Substitutions in an antibody Fv directed at a DUF2767 family protein

The target was a DUF2767 family protein from Enterobacterales.

Target sequence: MQPKEEYQALYDDVCRVIGRAVVMLKESGQPITEQTLRLMLQIHNEQTKDLYLTKIYTTAKRVVG

Starting Fv, with heavy (HC) and light (LC) chains each numbered sequentially: VH: QVQLVQSGAEVKKPGSSVKVSCKASGGSFNSYFLSWVRQAPGQGLEWMGWIIPGYGFTNYAQKFQGRVIITADESSNTAYMELNSLKSEDTAVYYCAKRGYDDDDDDDDDDYWESYIWGQGTMVTVSS VL: DIVLTQTPLSLPVSLGDQASISCRSSQSLQDLFGDTDLHWYLQKPGQSPKLLIYKVSNRASGVPDRFSGSGSGTDFTLKISRVEAEDLGVYFCSQEDFSEILTFGAGTKLELK

Predicted starting complex, target first:
């Protein structure tokens, strides 16, 4: 994978996990804020040992706050 | 490894409530989704809701909204499902289920986070 | 709302037969990363469900290789190449969506003729 394609794939995955966090917050009746988004992304990050997914969740947390 | 042990069978009258416990040992209890699923005699499995222990976030199936309360006690690694206003149709085996894995830190079984570990089930019988 | 439709609901077999069970979903089960969270369980009388196959085709630890899973999109199949007595029971397909909401097929009872 070339560097441009790798950056696009990472960006897409970051957007996907942020979107999932928003949906789950709404379904659980929680407000959607910088703090709740970071918390939900951390909760999802704790469910995996996959290094790539950890990178995605860590990057997503930085993007939202 | 994660193990889920549920409270014993209960017999209840219509209109009463039941509270079933699910104690987890091993693994990360607080940050992982724990679901409650029930199975009426001779019927399929029906999701009731989940909790993220430690954070208290819950999501309930619409059918049970207003009647079910799922809670967790971090200090005892125990989740609870309370079902109110019981009817005969609530007679079922109630299961807790959690994403789990074989916690062998020196091997390659990380993908087991994608599997669910089930409690042994709690029979709740509602009869007049 | 995702619906999983299993066929057949009852599958009478003789020991040594091949068995095939279908699970069809009302919409694609592909998750955010292209994985498919479709799983198969066996439930024996009086027991909790036991995982057989996870993510379409991966056998759980200790599951004999006579069990295989396949499929994509909305159509999924569990096959047992040679049914043994210990394989009798009710088979469920299941999925979780990206919000961790679980849905289950109605089950297929594998039983002796």
């Amino acid at each position: 994978m070339q560097p441009k394609e790798e950056y696009q794939a990472l960006y897409d995955d970051v957007c996907r996990v942020i979107g999932r966090a928003v949906v789950m917050l709404k379904e659980s009746g929680q407000p959607i804020t910088e703090q709740t988004l970071r918390l939900m992304l951390q909760i999802h990050n704790e469910q995996t040992k996959d290094l790539y997914l950890t990178k995605i969740y860590t990057t997503a947390k930085r993007v939202v706050g | 490894q994660v193990q889920l042990v549920q409270s014993g069978a209960e017999v209840k009258k219509p209109g009463s409530s039941v509270k079933v416990s699910c104690k987890a040992s091993g693994g990360s209890f607080n940050s992982y989704f724990l679901s409650w699923v029930r199975q009426a005699p001779g019927q399929g499995l029906e999701w009731m809701g989940w909790i993220i222990p430690g954070y208290g976030f819950t999501n309930y199936a619409q059918k049970f909204q207003g009647r079910v309360i799922i809670t967790a006690d971090e200090s005892s690694n125990t989740a609870y499902m309370e079902l109110n206003s019981l009817k005969s149709e609530d007679t079922a085996v109630y299961y807790c289920a959690k994403r789990g894995y074989d916690d062998d830190d020196d091997d390659d079984d990380d993908d087991y986070w994608e599997s669910y570990i089930w409690g042994q089930g709690t029979m709740v019988t509602v009869s007049s | 709302d995702i619906v999983l439709t299993q066929t057949p609901l009852s599958l009478p077999v003789s020991l040594g037969d091949q068995a095939s069970i279908s699970c069809r979903s009302s919409q694609s089960l592909q998750d955010l990363f292209g994985d498919t969270d479709l799983h198969w369980y066996l439930q024996k009388p009086g027991q909790s469900p036991k995982l057989l196959i996870y993510k379409v085709s991966n056998r759980a630890s200790g599951v004999p290789d006579r069990f295989s899973g396949s499929g994509s999109g909305t159509d999924f199949t569990l096959k047992i190449s040679r049914v043994e007595a210990e394989d009798l029971g009710v088979y469920f397909c299941s999925q979780e969506d990206f919000s961790e909401i679980l849905t289950f097929g109605a089950g297929t009872k594998l039983e002796l003729k």

All structures and all effects of sequence changes were computed, not measured.

(1) The variant with histidine in place of HC Tyr101, glutamine in place of HC Trp113 and leucine in place of LC Phe33 was predicted to bind about as avidly as the starting design. HC His101 gained a hydrogen bond to the backbone of target Glu46. The smaller HC Gln113 lost target Gln47, and LC Leu33 lost target Asp13 and Val17. Gains and losses may have cancelled, and the starting design remained the current lead.

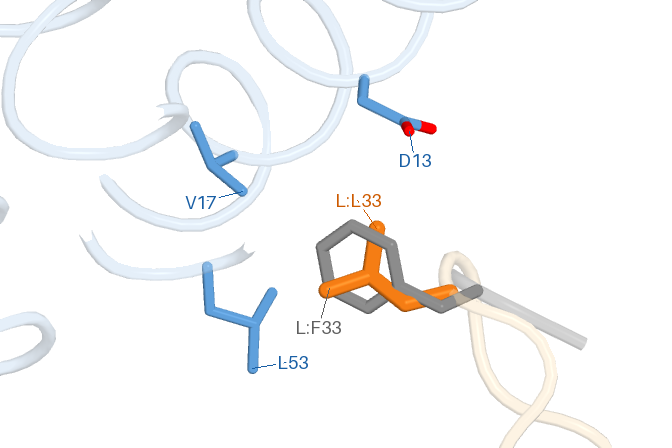
Leucine in place of LC Phe33 near target Asp13, Val17 and Leu53, with the old side chain gray, the new one orange and target residues blue. Dashes in these pictures mark polar contacts in a single prediction; the description keeps to bonds found in a majority of the models.

(2) Glycine in place of HC Asn30 and threonine in place of HC Ile52 were thought to leave the Fv better able to bind. HC position 30 made no steady contact in either form. HC Thr52, in CDR-H2, kept target Ile43 but gave up Met40. The smaller side chain may have let its neighbours settle, since HC Phe33 reached target Ile43, HC Phe57 reached target Leu25, and HC Tyr55 hydrogen-bonded to target Glu46. This variant became the current lead.

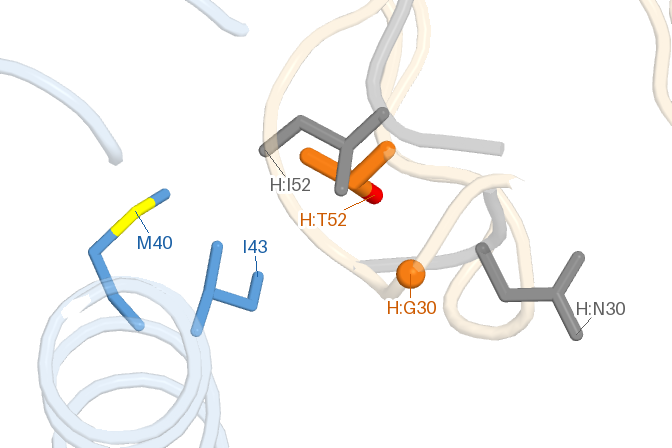
Threonine in place of HC Ile52 and glycine in place of HC Asn30, with target Met40 and Ile43.

(3) Arginine in place of HC Phe57 and leucine in place of HC Tyr112 were expected to lower affinity sharply, and the complex could not be modelled reliably. HC Phe57 had rested against target Leu25, Gln30, Leu39, Met40 and Ile43, whereas HC Tyr112 had no stable contact. A charge on this largely nonpolar patch was the likelier cause, and the lead was unchanged.

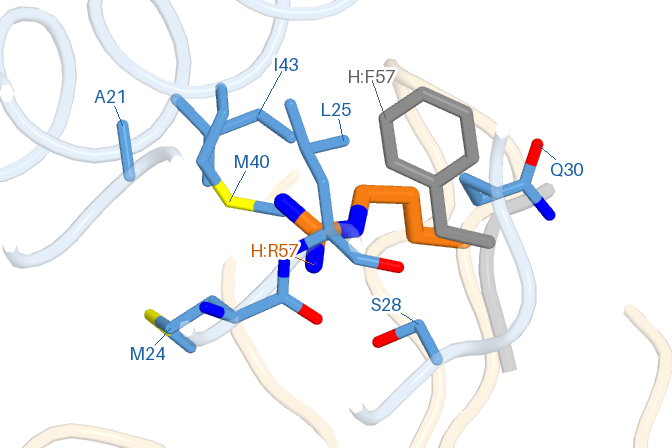
Arginine in place of HC Phe57, overlaid on the earlier pose, near target Leu25, Gln30, Met40 and Ile43.

(4) With threonine in place of HC Ser31, asparagine in place of LC Asp37 and aspartate in place of LC Phe98, predicted binding was tighter. HC Thr31 kept the hydrogen bond to target Glu46 and added packing against it, plausibly through its extra methyl group. LC position 37 made no steady contact. LC Asp98 only grazed target Arg20 and Met24, giving up the phenylalanine's packing and backbone hydrogen bond, and the salt bridge from LC Glu100 to target Arg20 disappeared. The contacts explained the gain only in part, but all three substitutions were carried forward.

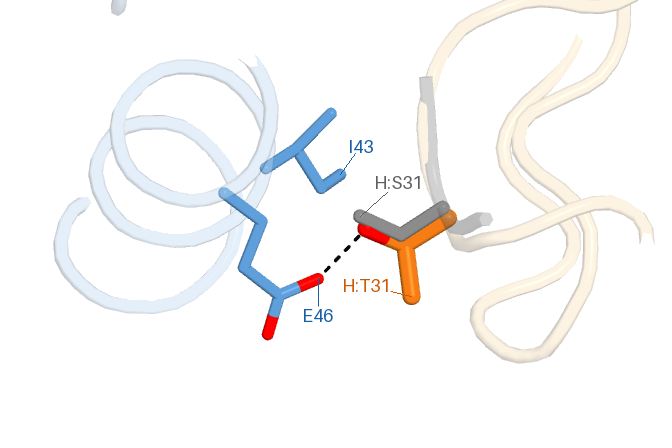
Threonine in place of HC Ser31, with target Ile43 and Glu46.

(5) With lysine in place of HC Asn59 and glycine in place of LC Ser99, the Fv likely ranked far below the current lead as a binder. No dependable pose emerged. HC Asn59 had only brushed target Glu27, but LC Ser99, in CDR-L3, had hydrogen-bonded to it. Glycine removed that hydroxyl and may have loosened the loop, and a lysine near the acid evidently did not compensate.

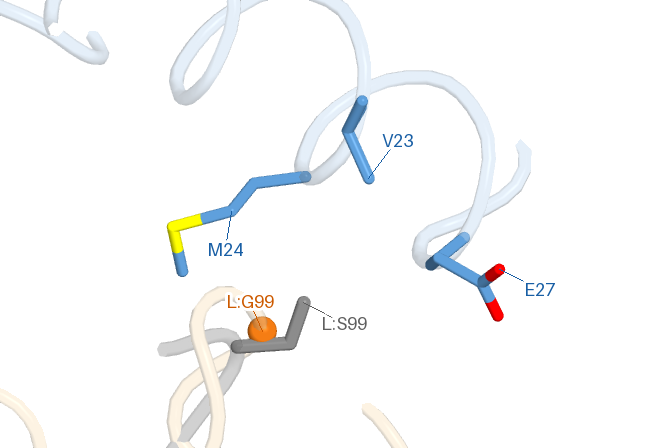
Glycine in place of LC Ser99, with target Val23, Met24 and Glu27.

(6) The variant with arginine in place of HC Phe57 and isoleucine in place of LC Leu32 was predicted to bind far less avidly than the current lead. Its placement on the target was uncertain. LC Leu32 had lain against target Arg16 and Arg20, and isoleucine preserved its size and nonpolar character. Suspicion therefore fell on the arginine, shared with variant 3.

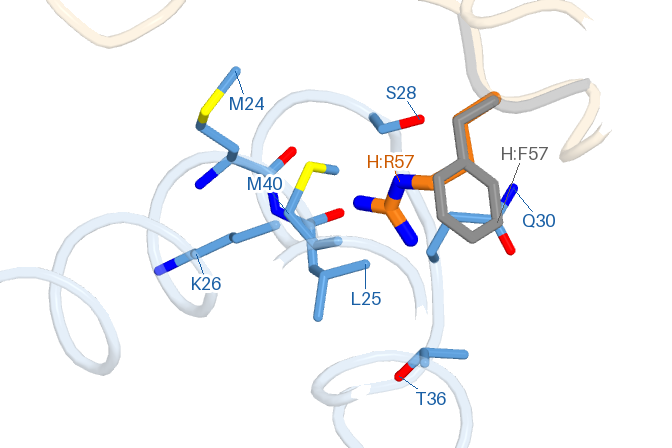
Arginine in place of HC Phe57, overlaid on the earlier pose, near target Leu25, Gln30, Thr36 and Met40.

(7) Lysine in place of HC Tyr55 and glutamate in place of HC Asp108 were thought to leave the Fv much less able to bind, with no reliable pose. HC Tyr55 had covered target Leu39 and Ile43, a hydrophobic surface probably ill suited to a charged amine. The substitution at HC Asp108 was conservative and affected only a marginal contact with target Lys49.

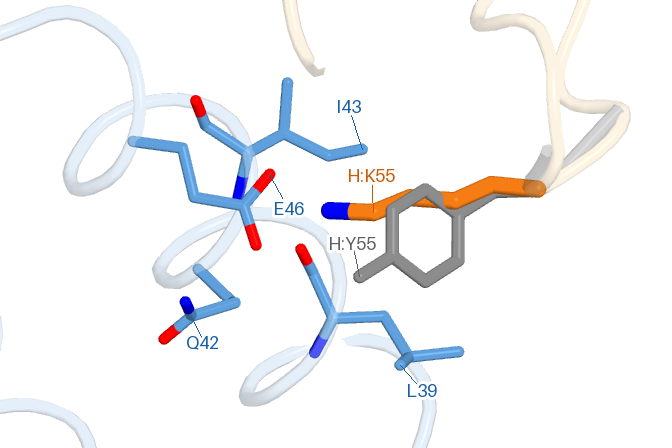
Lysine in place of HC Tyr55, overlaid on the earlier pose, near target Leu39, Ile43 and Glu46.

(8) Isoleucine in place of HC Phe33, glycine in place of HC Thr52 and glutamate in place of HC Thr58 were expected to reduce affinity greatly. No convincing complex was obtained. HC Phe33 had spanned target Met24, Ile43 and His44, HC Thr52 had also touched target Ile43, and the backbone of HC Thr58 had hydrogen-bonded to target Ser28. Shrinking two side chains around target Ile43 may have left a gap, although no single cause was isolated.

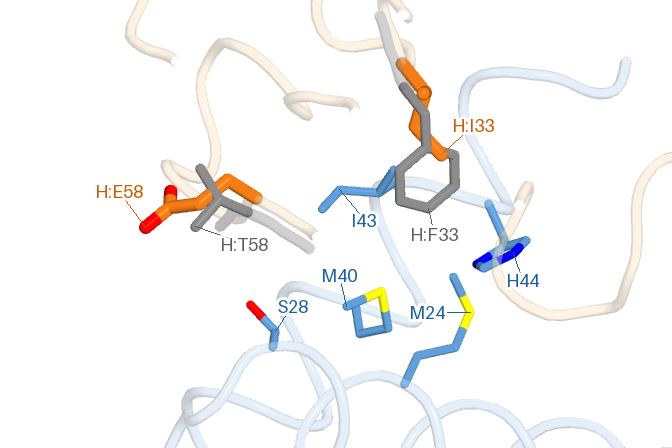
Isoleucine in place of HC Phe33 and glutamate in place of HC Thr58, overlaid on the earlier pose, near target Met24, Ser28, Ile43 and His44.

(9) With tyrosine in place of HC Phe33 and arginine in place of HC Gly100, modelled binding was far looser. HC Tyr33 gained a hydrogen bond to target His44 but lost Ile43, and HC Arg100 found no steady partner. The salt bridge from LC Glu100 to target Arg20 returned, while HC Thr31 and LC Leu32 each lost some packing. The new polar contacts apparently could not offset the poorer fit.

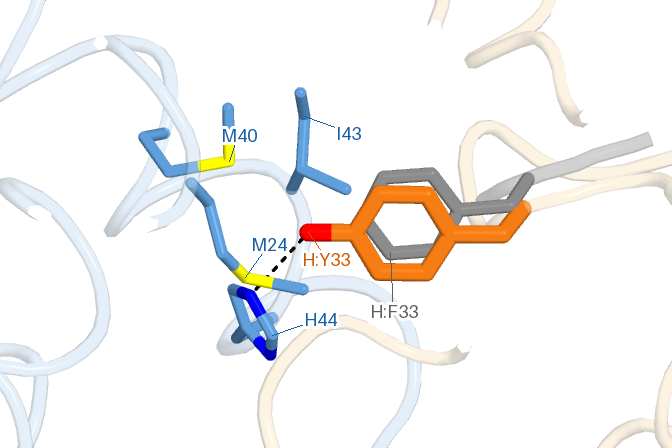
Tyrosine in place of HC Phe33, with target Met24, Met40, Ile43 and His44.

(10) With leucine in place of HC Phe33, alanine in place of HC Gly100 and glutamine in place of LC Leu32, the Fv likely bound far more weakly than the current lead. HC Leu33 exchanged all the ring's packing for a backbone hydrogen bond to target Gln47, and LC Gln32 kept target Arg16 but lost Arg20. HC Ala100 made no lasting contact. The results so far suggested that HC position 33 needed a flat, nonpolar ring.

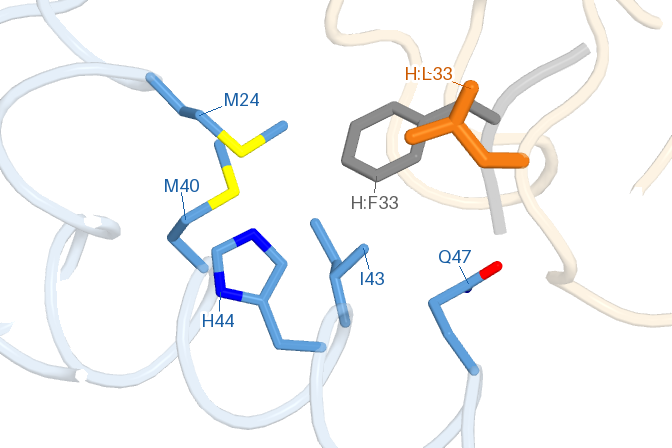
Leucine in place of HC Phe33, with target Met24, Ile43, His44 and Gln47.

(11) The variant with glutamate in place of HC Thr31 and glycine in place of HC Tyr55 was predicted to bind much less avidly than the current lead, and its pose was unresolved. Glutamate put a negative charge where a hydroxyl had bonded to target Glu46, inviting repulsion. Glycine removed the side chain covering target Leu39 and Ile43. Either could have accounted for the decline.

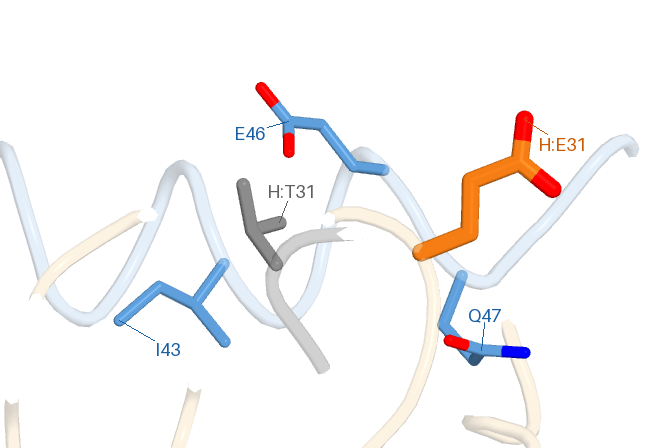
Glutamate in place of HC Thr31, overlaid on the earlier pose, near target Ile43, Glu46 and Gln47.

(12) Tyrosine in place of HC Thr58 and phenylalanine in place of HC Asp103 were thought to leave the Fv less able to bind. HC Tyr58 retained the backbone hydrogen bond to target Ser28, and HC Phe103, like the aspartate, scarcely reached target Lys49. Neither ring found new packing, but the contacts did not explain the loss.

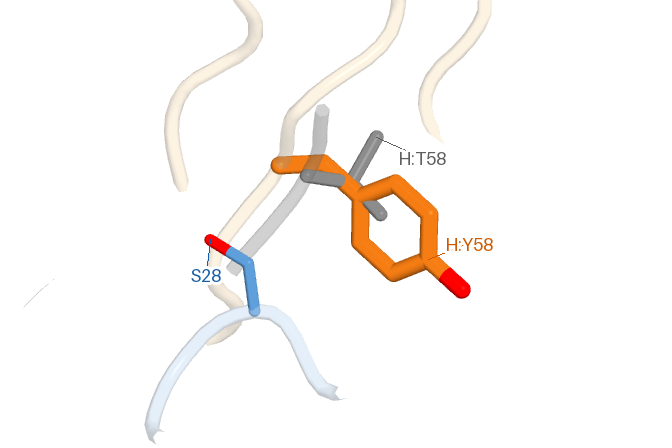
Tyrosine in place of HC Thr58, with target Ser28.

(13) Asparagine in place of HC Gly100 and leucine in place of LC Ser99 were expected to lower affinity substantially. LC Leu99 lay against target Val23 and Met24 but could not hydrogen-bond to Glu27, echoing variant 5. HC Asn100 made no steady contact, although any side chain there might have strained CDR-H3.

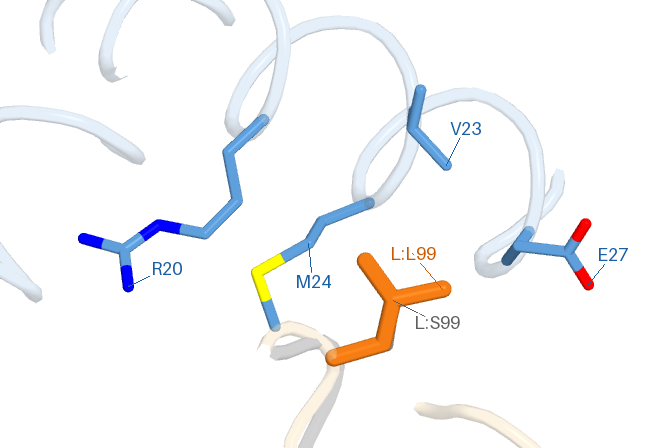
Leucine in place of LC Ser99, with target Val23, Met24 and Glu27.

(14) With valine in place of HC Tyr55 and isoleucine in place of LC Leu32, predicted binding was tighter. HC Val55 lost target Leu39 but, unlike lysine or glycine, offered a compact hydrophobic side chain to Ile43. LC Ile32 kept target Arg16 and Arg20 and added Val17, perhaps through its different branching, and LC Asp98 settled against target Arg20. HC Thr31 and HC Phe57 each shed some packing. This variant became the current lead, further implicating the arginine in variant 6.

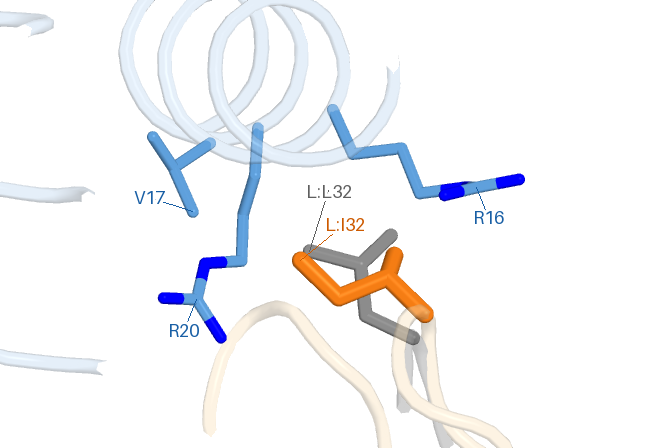
Isoleucine in place of LC Leu32, with target Arg16, Val17 and Arg20.

(15) With isoleucine in place of HC Val55, threonine in place of HC Phe57 and histidine in place of HC Arg99, the Fv likely ranked far below the current lead as a binder. No trustworthy pose was found. Threonine was probably too small to replace a ring spanning target Leu25, Gln30, Thr36, Leu39 and Met40. The HC Val55 substitution was conservative, and HC Arg99 had only skimmed target Gln47, though neither could be excluded.

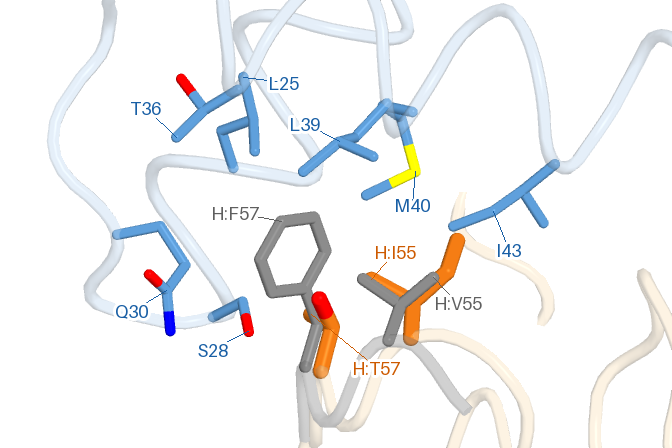
Threonine in place of HC Phe57 and isoleucine in place of HC Val55, overlaid on the earlier pose, near target Leu25, Leu39, Met40 and Ile43.

(16) The variant with phenylalanine in place of HC Tyr112, asparagine in place of LC Asp98 and alanine in place of LC Ser99 was predicted to bind far less avidly than the current lead. HC position 112 still made no steady contact. LC Asn98 formed a backbone hydrogen bond to target Arg20, and the LC Glu100 salt bridge reappeared. LC Ala99, however, lost the bond to target Glu27, again pointing to the serine hydroxyl.

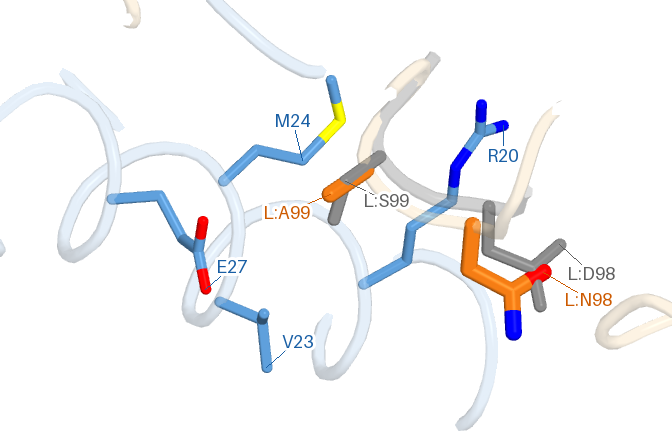
Asparagine in place of LC Asp98 and alanine in place of LC Ser99, with target Arg20, Met24 and Glu27.

Variant 14, which also carried the substitutions of variants 2 and 4, was the best design overall. Its interface was modelled with confidence, and it was predicted to bind far better than the starting Fv.

Final sequence: VH: QVQLVQSGAEVKKPGSSVKVSCKASGGSFGTYFLSWVRQAPGQGLEWMGWITPGVGFTNYAQKFQGRVIITADESSNTAYMELNSLKSEDTAVYYCAKRGYDDDDDDDDDDYWESYIWGQGTMVTVSS VL: DIVLTQTPLSLPVSLGDQASISCRSSQSLQDIFGDTNLHWYLQKPGQSPKLLIYKVSNRASGVPDRFSGSGSGTDFTLKISRVEAEDLGVYFCSQEDDSEILTFGAGTKLELK

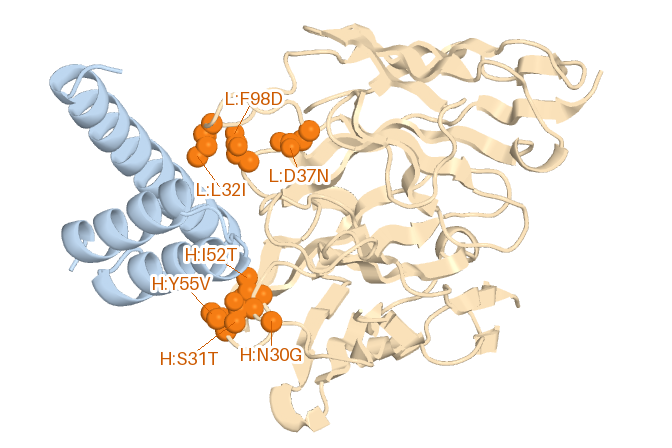
The final complex, with the target pale blue, the binder pale orange and side chains differing from the start as orange spheres.

The predictions favored nonpolar coverage of the target's helices, although no substitution was tested alone. Phenylalanine was preferred at HC 33, against target Met24, Met40, Ile43 and His44, and at HC 57, against the patch around target Leu25 and Leu39. Compact, branched residues suited target Ile43, namely threonine at HC 52 and valine at HC 55. Isoleucine at LC 32 suited target Val17 and the flanking arginines. Hydroxyls were favored opposite two target acids, with threonine at HC 31 for Glu46 and serine at LC 99 for Glu27.

The predictions disfavored positive charge at HC 55 or 57, an acid facing target Glu46, and any tested replacement of HC Phe33, HC Phe57 or LC Ser99. Variants replacing HC Gly100 also fared poorly, though each altered a key contact as well. Restoring the salt bridge to target Arg20 never made up for lost packing or a lost hydrogen bond to target Glu27.